Student: What is the target, and where does the binder sit?

Tutor: It is a nuclear transport factor 2 family protein from Chloroflexota. The site spans a helix, neighboring strands and loops. All structures and binding effects here are computed, and none is experimentally tested.

Student: The target sequence is MSTIRRPLVSMLLTLAMASSAACGGGESEAPPPAPPAGPIEPGEAEIAAYLSERTMELWVVYNRYHLQGLRAFYEESYWLEEEEELRRNMAPFESRGITFTAEETSPPRQIEPGKWELKHKVSFSGGSLNMRFIYERFDGEWLLTHAETD

Our 92-residue minibinder starts as RRRFRFRNRDFFLEVDDGRILIRFRDDDDYYEIRVRDGSYVEFRVNDRYRRYDVDDEDDALLMAYWLLVQYGRRFFDLDFDDLYFLYRRFRR

Here is the predicted structure of the unmutated complex.
Amino acid sequence: MSTIRRPLVSMLLTLAMASSAACGGGESEAPPPAPPAGPIEPGEAEIAAYLSERTMELWVVYNRYHLQGLRAFYEESYWLEEEEELRRNMAPFESRGITFTAEETSPPRQIEPGKWELKHKVSFSGGSLNMRFIYERFDGEWLLTHAETD
Amino acid sequence: RRRFRFRNRDFFLEVDDGRILIRFRDDDDYYEIRVRDGSYVEFRVNDRYRRYDVDDEDDALLMAYWLLVQYGRRFFDLDFDDLYFLYRRFRR
Repeated sequence: MSTIRRPLVSMLLTLAMASSAACGGGESEAPPPAPPAGPIEPGEAEIAAYLSERTMELWVVYNRYHLQGLRAFYEESYWLEEEEELRRNMAPFESRGITFTAEETSPPRQIEPGKWELKHKVSFSGGSLNMRFIYERFDGEWLLTHAETD
Repeated sequence: RRRFRFRNRDFFLEVDDGRILIRFRDDDDYYEIRVRDGSYVEFRVNDRYRRYDVDDEDDALLMAYWLLVQYGRRFFDLDFDDLYFLYRRFRR
């Protein structure tokens, strides 16, 4: 176990990143928008749809317990802070074959310029937690900079 | 009678015959996590309270661990295997 006391925090992302077994697509997700004919920036609805889909993809990766695959969702400095706790916290769930299910309870919305929030209810067995995710844009990519339970 | 009890300034853990009680304070927030009868978990943050009815003992321990790492990781460096060991050792 760690004696590191880099406490902090947001490890909730770790558990909250898992989703239902297998990509289950019971629903047809809208694909990313086709490239626009000219230089057009995505509207808020397009960003929201992307972040909803992105976060469900994250749960697919988490349910495979592919730690390095999760890295792609995180802003780099945040990943460096959370990686060790993520690995440690995933292990007991992986060893028991837990599959988390996730349901979006608050759609993505912009809370500050360039900062978007969404919320999921994440469950296994009869237990659940509510999770809050924040994405910010870095070099054209939307990356997690924070997540926490309510 | 045999129970496990650990306490420091900010953290309390007791394990006794299918019951677990974890209490800690983080800044202005007070937290309690309870496992009862190995089948449900209660979680309190200040005046807010939730109960989770889980499928079995292992899920109750996982849920308690989930809550502990989410809210209390800086107070007690406890792995799931440690929690599981204590729970099994002090079960009677």

Does the binder edit Gln70Ser weaken binding?

Tutor: No, it is predicted to strengthen it. In the binder's first helix, glutamine rests against target Leu15, Leu129 and Thr149. Serine instead makes a backbone hydrogen bond with Thr149, so a small polar residue may fit better. Ser70 joins the parent sequence, the best design so far.

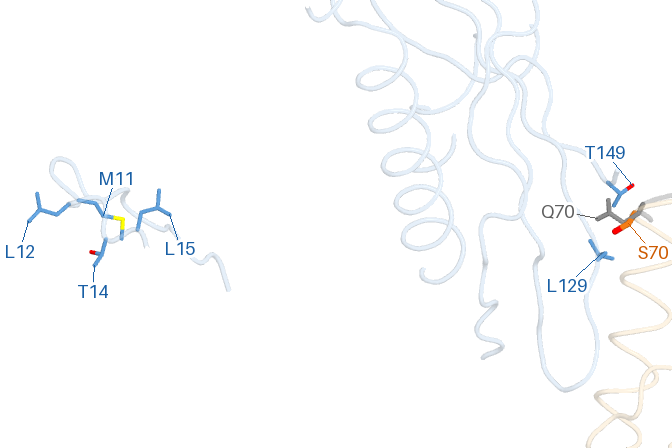
Gln70Ser near target Leu15, Leu129 and Thr149, with the old side chain gray, the new one orange and target residues blue. The close-ups each come from a single predicted structure, whose polar contacts are dashed; only those that persist from model to model count as bonds in the text.

Student: Say what Leu62Trp does to the interaction.

Tutor: It loosens it greatly in the prediction. This first-helix leucine nestles among target Pro92, Phe93, Arg96, Ile98 and Phe124. With tryptophan, no reliable pose emerges, perhaps because the rings are too bulky. Leu62 stays.

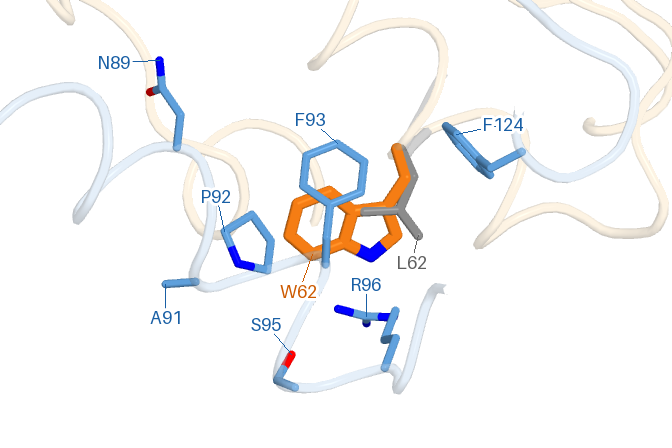
Leu62Trp laid onto the earlier pose, near target Pro92, Phe93, Arg96 and Phe124.

Student: In what direction, if any, would Leu62Phe move binding?

Tutor: Sharply downward, the model suggests. Phenylalanine reaches the same target residues, while binder Phe80 loses target Arg96. That hardly explains so large a drop, but both aromatic results suggest a space suited to leucine's size and shape. We keep leucine.

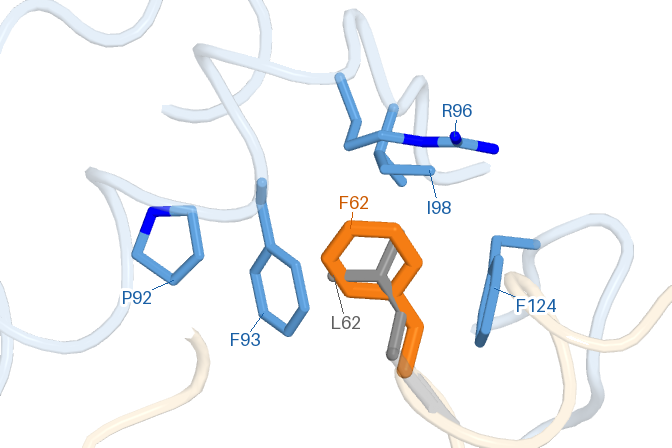
Leu62Phe among target Pro92, Phe93, Arg96, Ile98 and Phe124.

Student: How does Tyr71Phe stack up against the parent sequence?

Tutor: Ahead of it on predicted binding. Either ring, on the first helix, lies against target Thr149, but the pose shifts and binder Met63 gains target Leu129. Shedding the hydroxyl may allow closer hydrophobic packing. Phe71 carries forward.

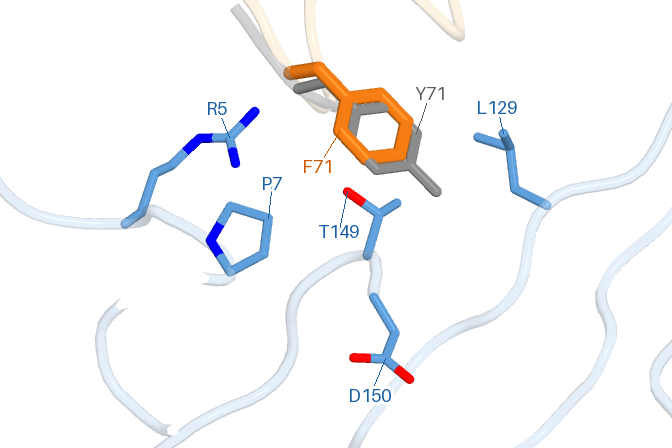
Tyr71Phe near target Leu129 and Thr149, with the old binder laid onto the new pose.

Student: Does Val69Ile do anything to binding at all?

Tutor: Not really, it is computed to be neutral. Both side chains touch Asn89 on the target helix. As the pose shifts, binder Asp58 gains a salt bridge with target Arg96, while binder Phe71 and Phe80 lose target Thr149 and Arg96, respectively. These changes may cancel. Val69 remains.

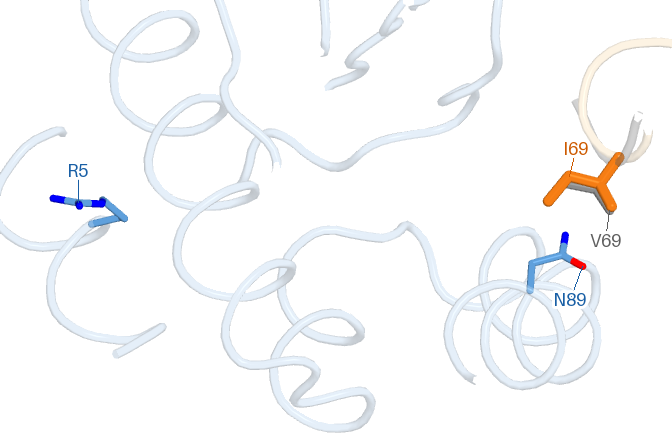
Val69Ile beside target Asn89.

Student: After Arg73Lys, how well does this binder bind?

Tutor: Probably about as well as before, by prediction. This first-helix arginine forms salt bridges with target Glu82 and Glu85. Lysine, in a shifted pose, keeps only Glu85, so the Glu82 pairing seems dispensable. The parent sequence retains arginine.

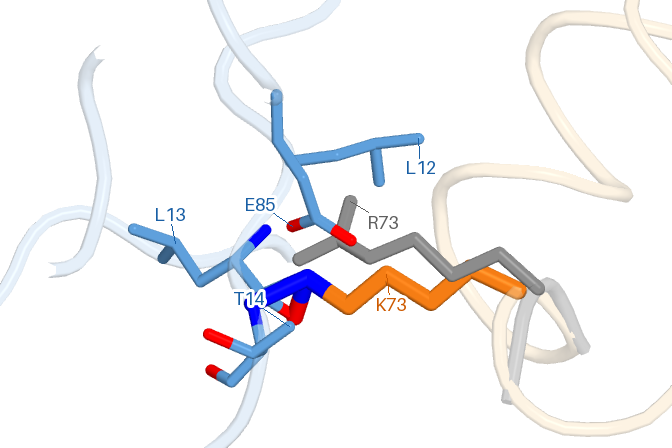
Arg73Lys near target Glu85, with the old binder laid onto the new pose.

Student: Does Leu67Phe weaken binding?

Tutor: No, modeled binding looks unaffected. Both first-helix residues meet target Leu129. The pose moves, with binder Phe71 replacing Met63 against Leu129 and binder Asp55 losing its hydrogen bond to target Ser125. Binder Tyr52 and Met63 gain target Gly126 and Ser125, respectively, perhaps compensating. Leu67 stays.

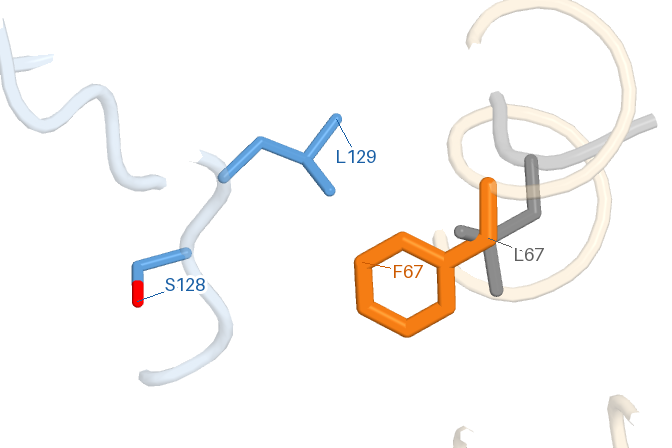
Leu67Phe beside target Ser128 and Leu129.

Student: What does Asp26Phe do to the interaction?

Tutor: Nothing notable; it is expected to hold. Neither residue at this binder strand position makes lasting contact with the target. The pose shifts, again exchanging binder Met63 for Phe71 against target Leu129. We leave Asp26.

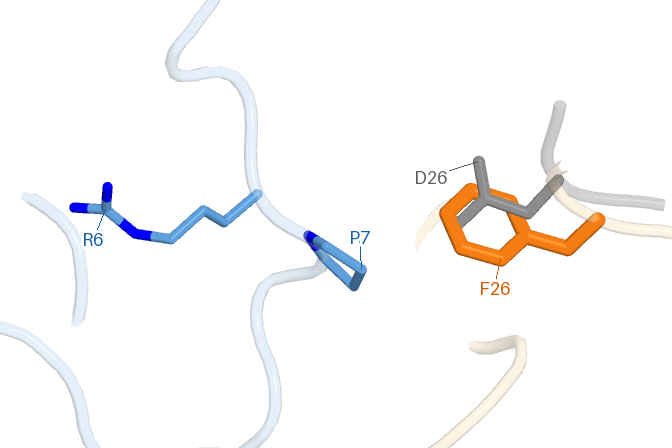
Asp26Phe with target Arg6 and Pro7.

Student: Which way, if any, would Tyr65Phe move binding?

Tutor: Upward, in the model. This first-helix tyrosine lies on target Pro92 and Phe93, and phenylalanine adds Asn89. In the shifted pose, binder Asp59 and Met63 reach target Gly126, though binder Asp55 loses its hydrogen bond to target Ser125. The plain ring may settle better against this largely nonpolar patch. Phe65 enters the parent sequence.

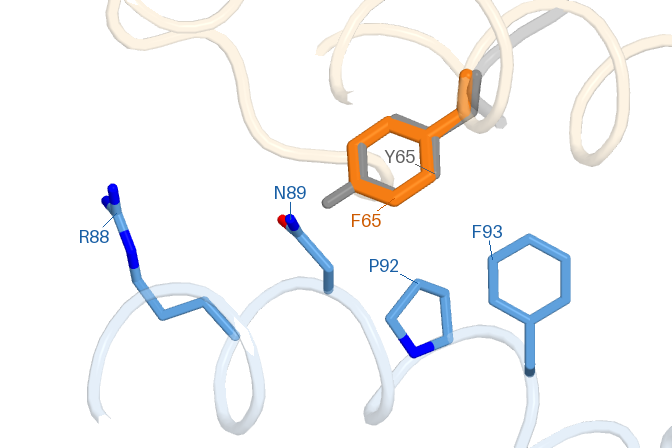
Tyr65Phe against target Asn89, Pro92 and Phe93.

Student: How does Phe65Ile compare with that parent sequence?

Tutor: Far behind it on predicted binding. Isoleucine gives up the ring's steady contacts with target Asn89, Pro92 and Phe93, and binder Tyr52 loses its packing against target Ser128. Hydrophobicity alone seems insufficient without the ring's reach and flat face. Phe65 stays.

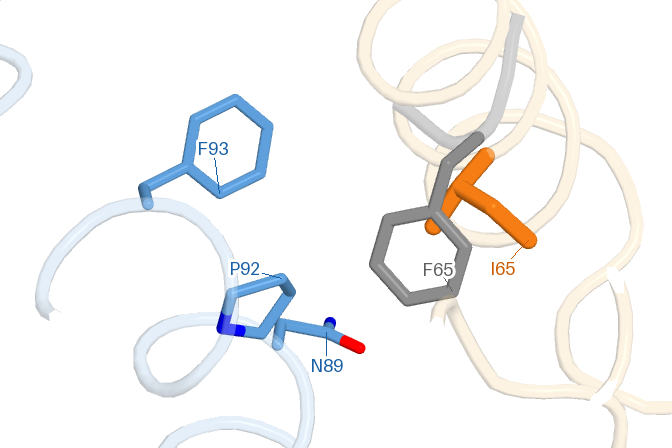
Phe65Ile near target Asn89, Pro92 and Phe93.

Student: Does Arg74Gly affect binding at all?

Tutor: Not really, it is predicted to be neutral. This first-helix arginine has no persistent target partner. Glycine brings a backbone hydrogen bond with target Glu85, and binder Arg73 pairs with target Glu148. Its flexibility in a helix might offset those gains. Arg74 remains.

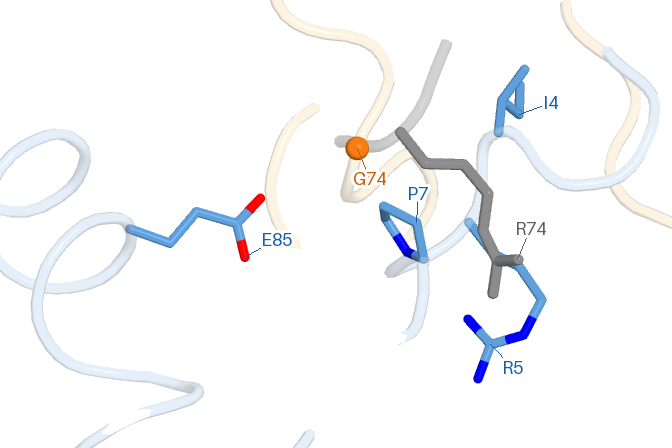
Arg74Gly near target Pro7 and Glu85, with the old binder laid onto the new pose.

Student: After Trp66Val, how well does it bind?

Tutor: Much less well, the model suggests. From the first helix, tryptophan spans target Phe93, Phe100, Val122, Phe124, Ser128 and Leu129. With valine, the binder cannot be placed reliably. Such a small side chain presumably leaves this hydrophobic pocket unfilled. We keep Trp66.

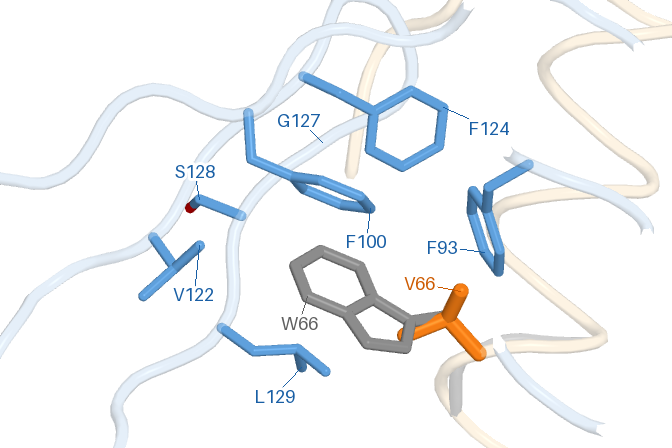
Trp66Val laid onto the earlier pose, near target Phe93, Phe100, Val122, Phe124 and Leu129.

Student: Does Arg73Lys weaken binding in the current parent sequence?

Tutor: No, predicted binding looks unaffected. Arginine now only grazes target Glu85, so there seems little to lose. Lysine sits near the similarly positive target Arg88 without apparent cost. Arg73 stays.

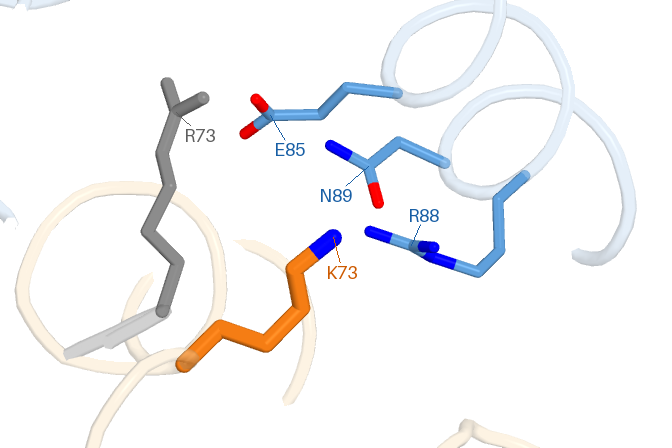
Arg73Lys near target Glu85 and Arg88, with the old binder laid onto the new pose.

Student: Say what Val69Ile does to the interaction with Phe65 in place.

Tutor: It holds steady in the model. Isoleucine touches target Asn89 as valine does, while binder Phe65 loses that contact. The extra carbon appears to buy nothing, and Val69 remains.

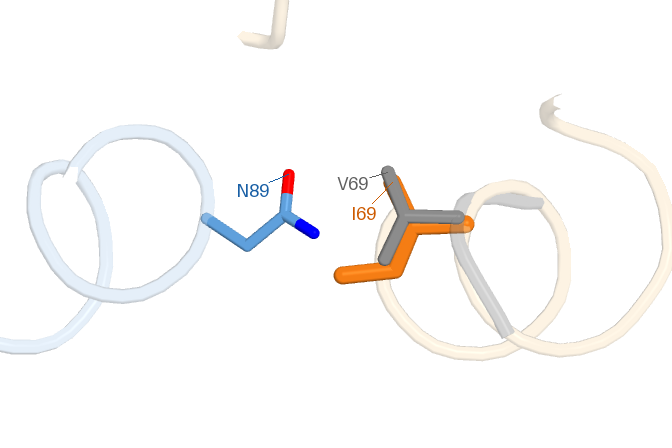
Val69Ile next to target Asn89.

Student: In what direction would Asp77Glu move binding?

Tutor: None; computed binding stays put. Aspartate in this binder loop forms a salt bridge with target Arg88, which the longer glutamate does not sustain. Binder Asp79 also pairs with Arg88 and may suffice. We retain Asp77.

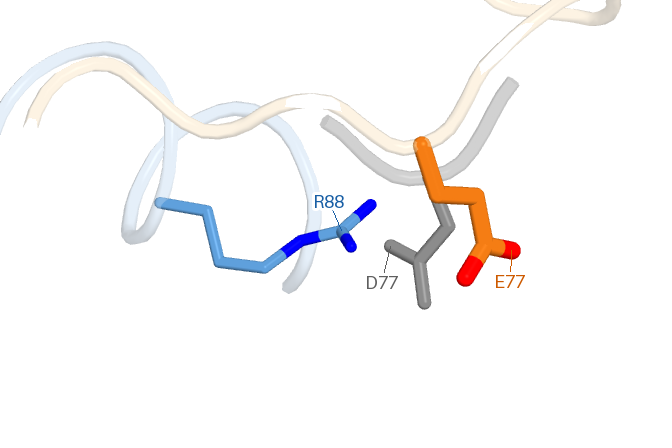
Asp77Glu near target Arg88.

Student: How does Val45Arg stack up against the parent sequence?

Tutor: Roughly level on predicted binding. Valine, on a binder strand, has no regular target contact. Arginine just brushes target Asp150, probably too lightly for the opposite charges to help. Val45 stays.

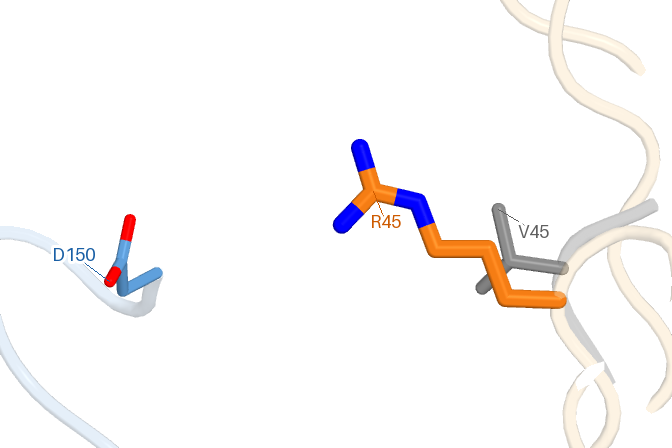
Val45Arg near target Asp150.

Student: Does Arg36Tyr do anything to binding?

Tutor: Not really, according to the prediction. This binder strand position lies away from the target with either residue, which likely explains the indifference. Arg36 remains.

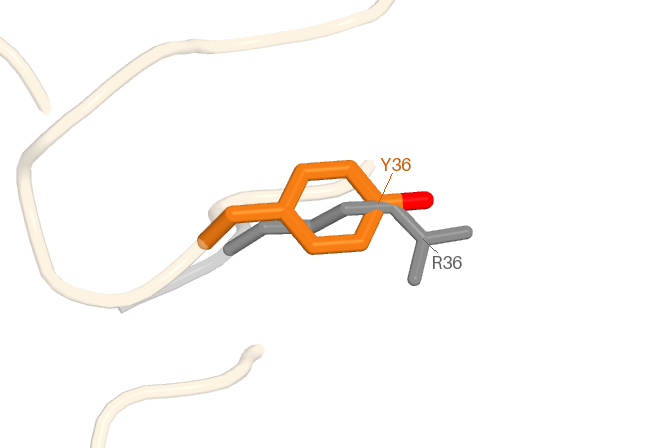
Arg36Tyr, with no target residue close enough to draw.

Student: After Phe71Ile, how well does this binder bind?

Tutor: Less well than before, we expect from the model. Phenylalanine rests on target Thr149, whereas isoleucine finds no stable partner. Since tyrosine also reaches Thr149, the ring probably supplies the needed length. Phe71 stays.

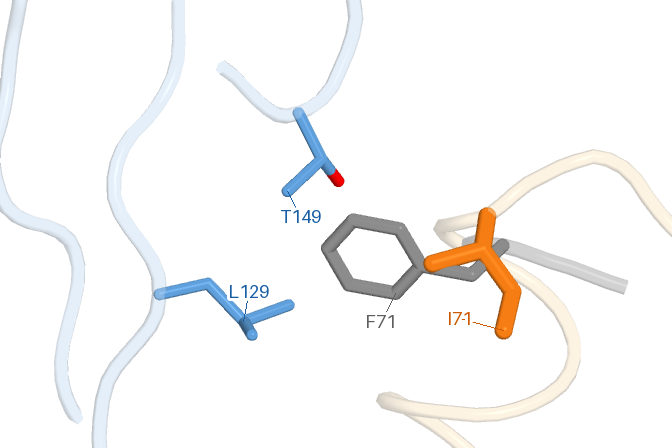
Phe71Ile near target Leu129 and Thr149.

Student: Which design comes out best overall?

Tutor: The one carrying Tyr65Phe/Gln70Ser/Tyr71Phe, predicted to bind far better than the start, with a confidently modeled interface. Its sequence is RRRFRFRNRDFFLEVDDGRILIRFRDDDDYYEIRVRDGSYVEFRVNDRYRRYDVDDEDDALLMAFWLLVSFGRRFFDLDFDDLYFLYRRFRR

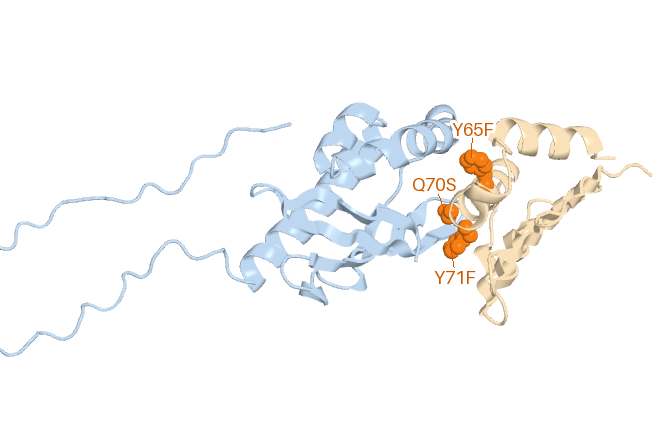
The final complex, with the target pale blue, the binder pale orange and side chains that differ from the start as orange spheres.

Student: So what does this target want from a binder?

Tutor: The predictions favor a hydrophobic helix face. Binder Trp66 fills the pocket around target Phe93, Phe100 and Phe124, with Leu62 fitted alongside. Phenylalanine is preferred at binder position 65, against target Pro92 and Phe93, and at 71, against target Thr149. Small Ser70, also against Thr149, does better than glutamine.

Around that core, binder Tyr52 and Asp59 hydrogen bond to target Ser128 and Ser125, and binder Met63 and Phe80 add packing, though no step edits them. The charge edits at the rim make little modeled difference. The predictions argue against aromatic bulk at binder position 62, shrinking Trp66 to valine, and either tyrosine's hydroxyl or isoleucine's shorter, branched shape at 65 and 71.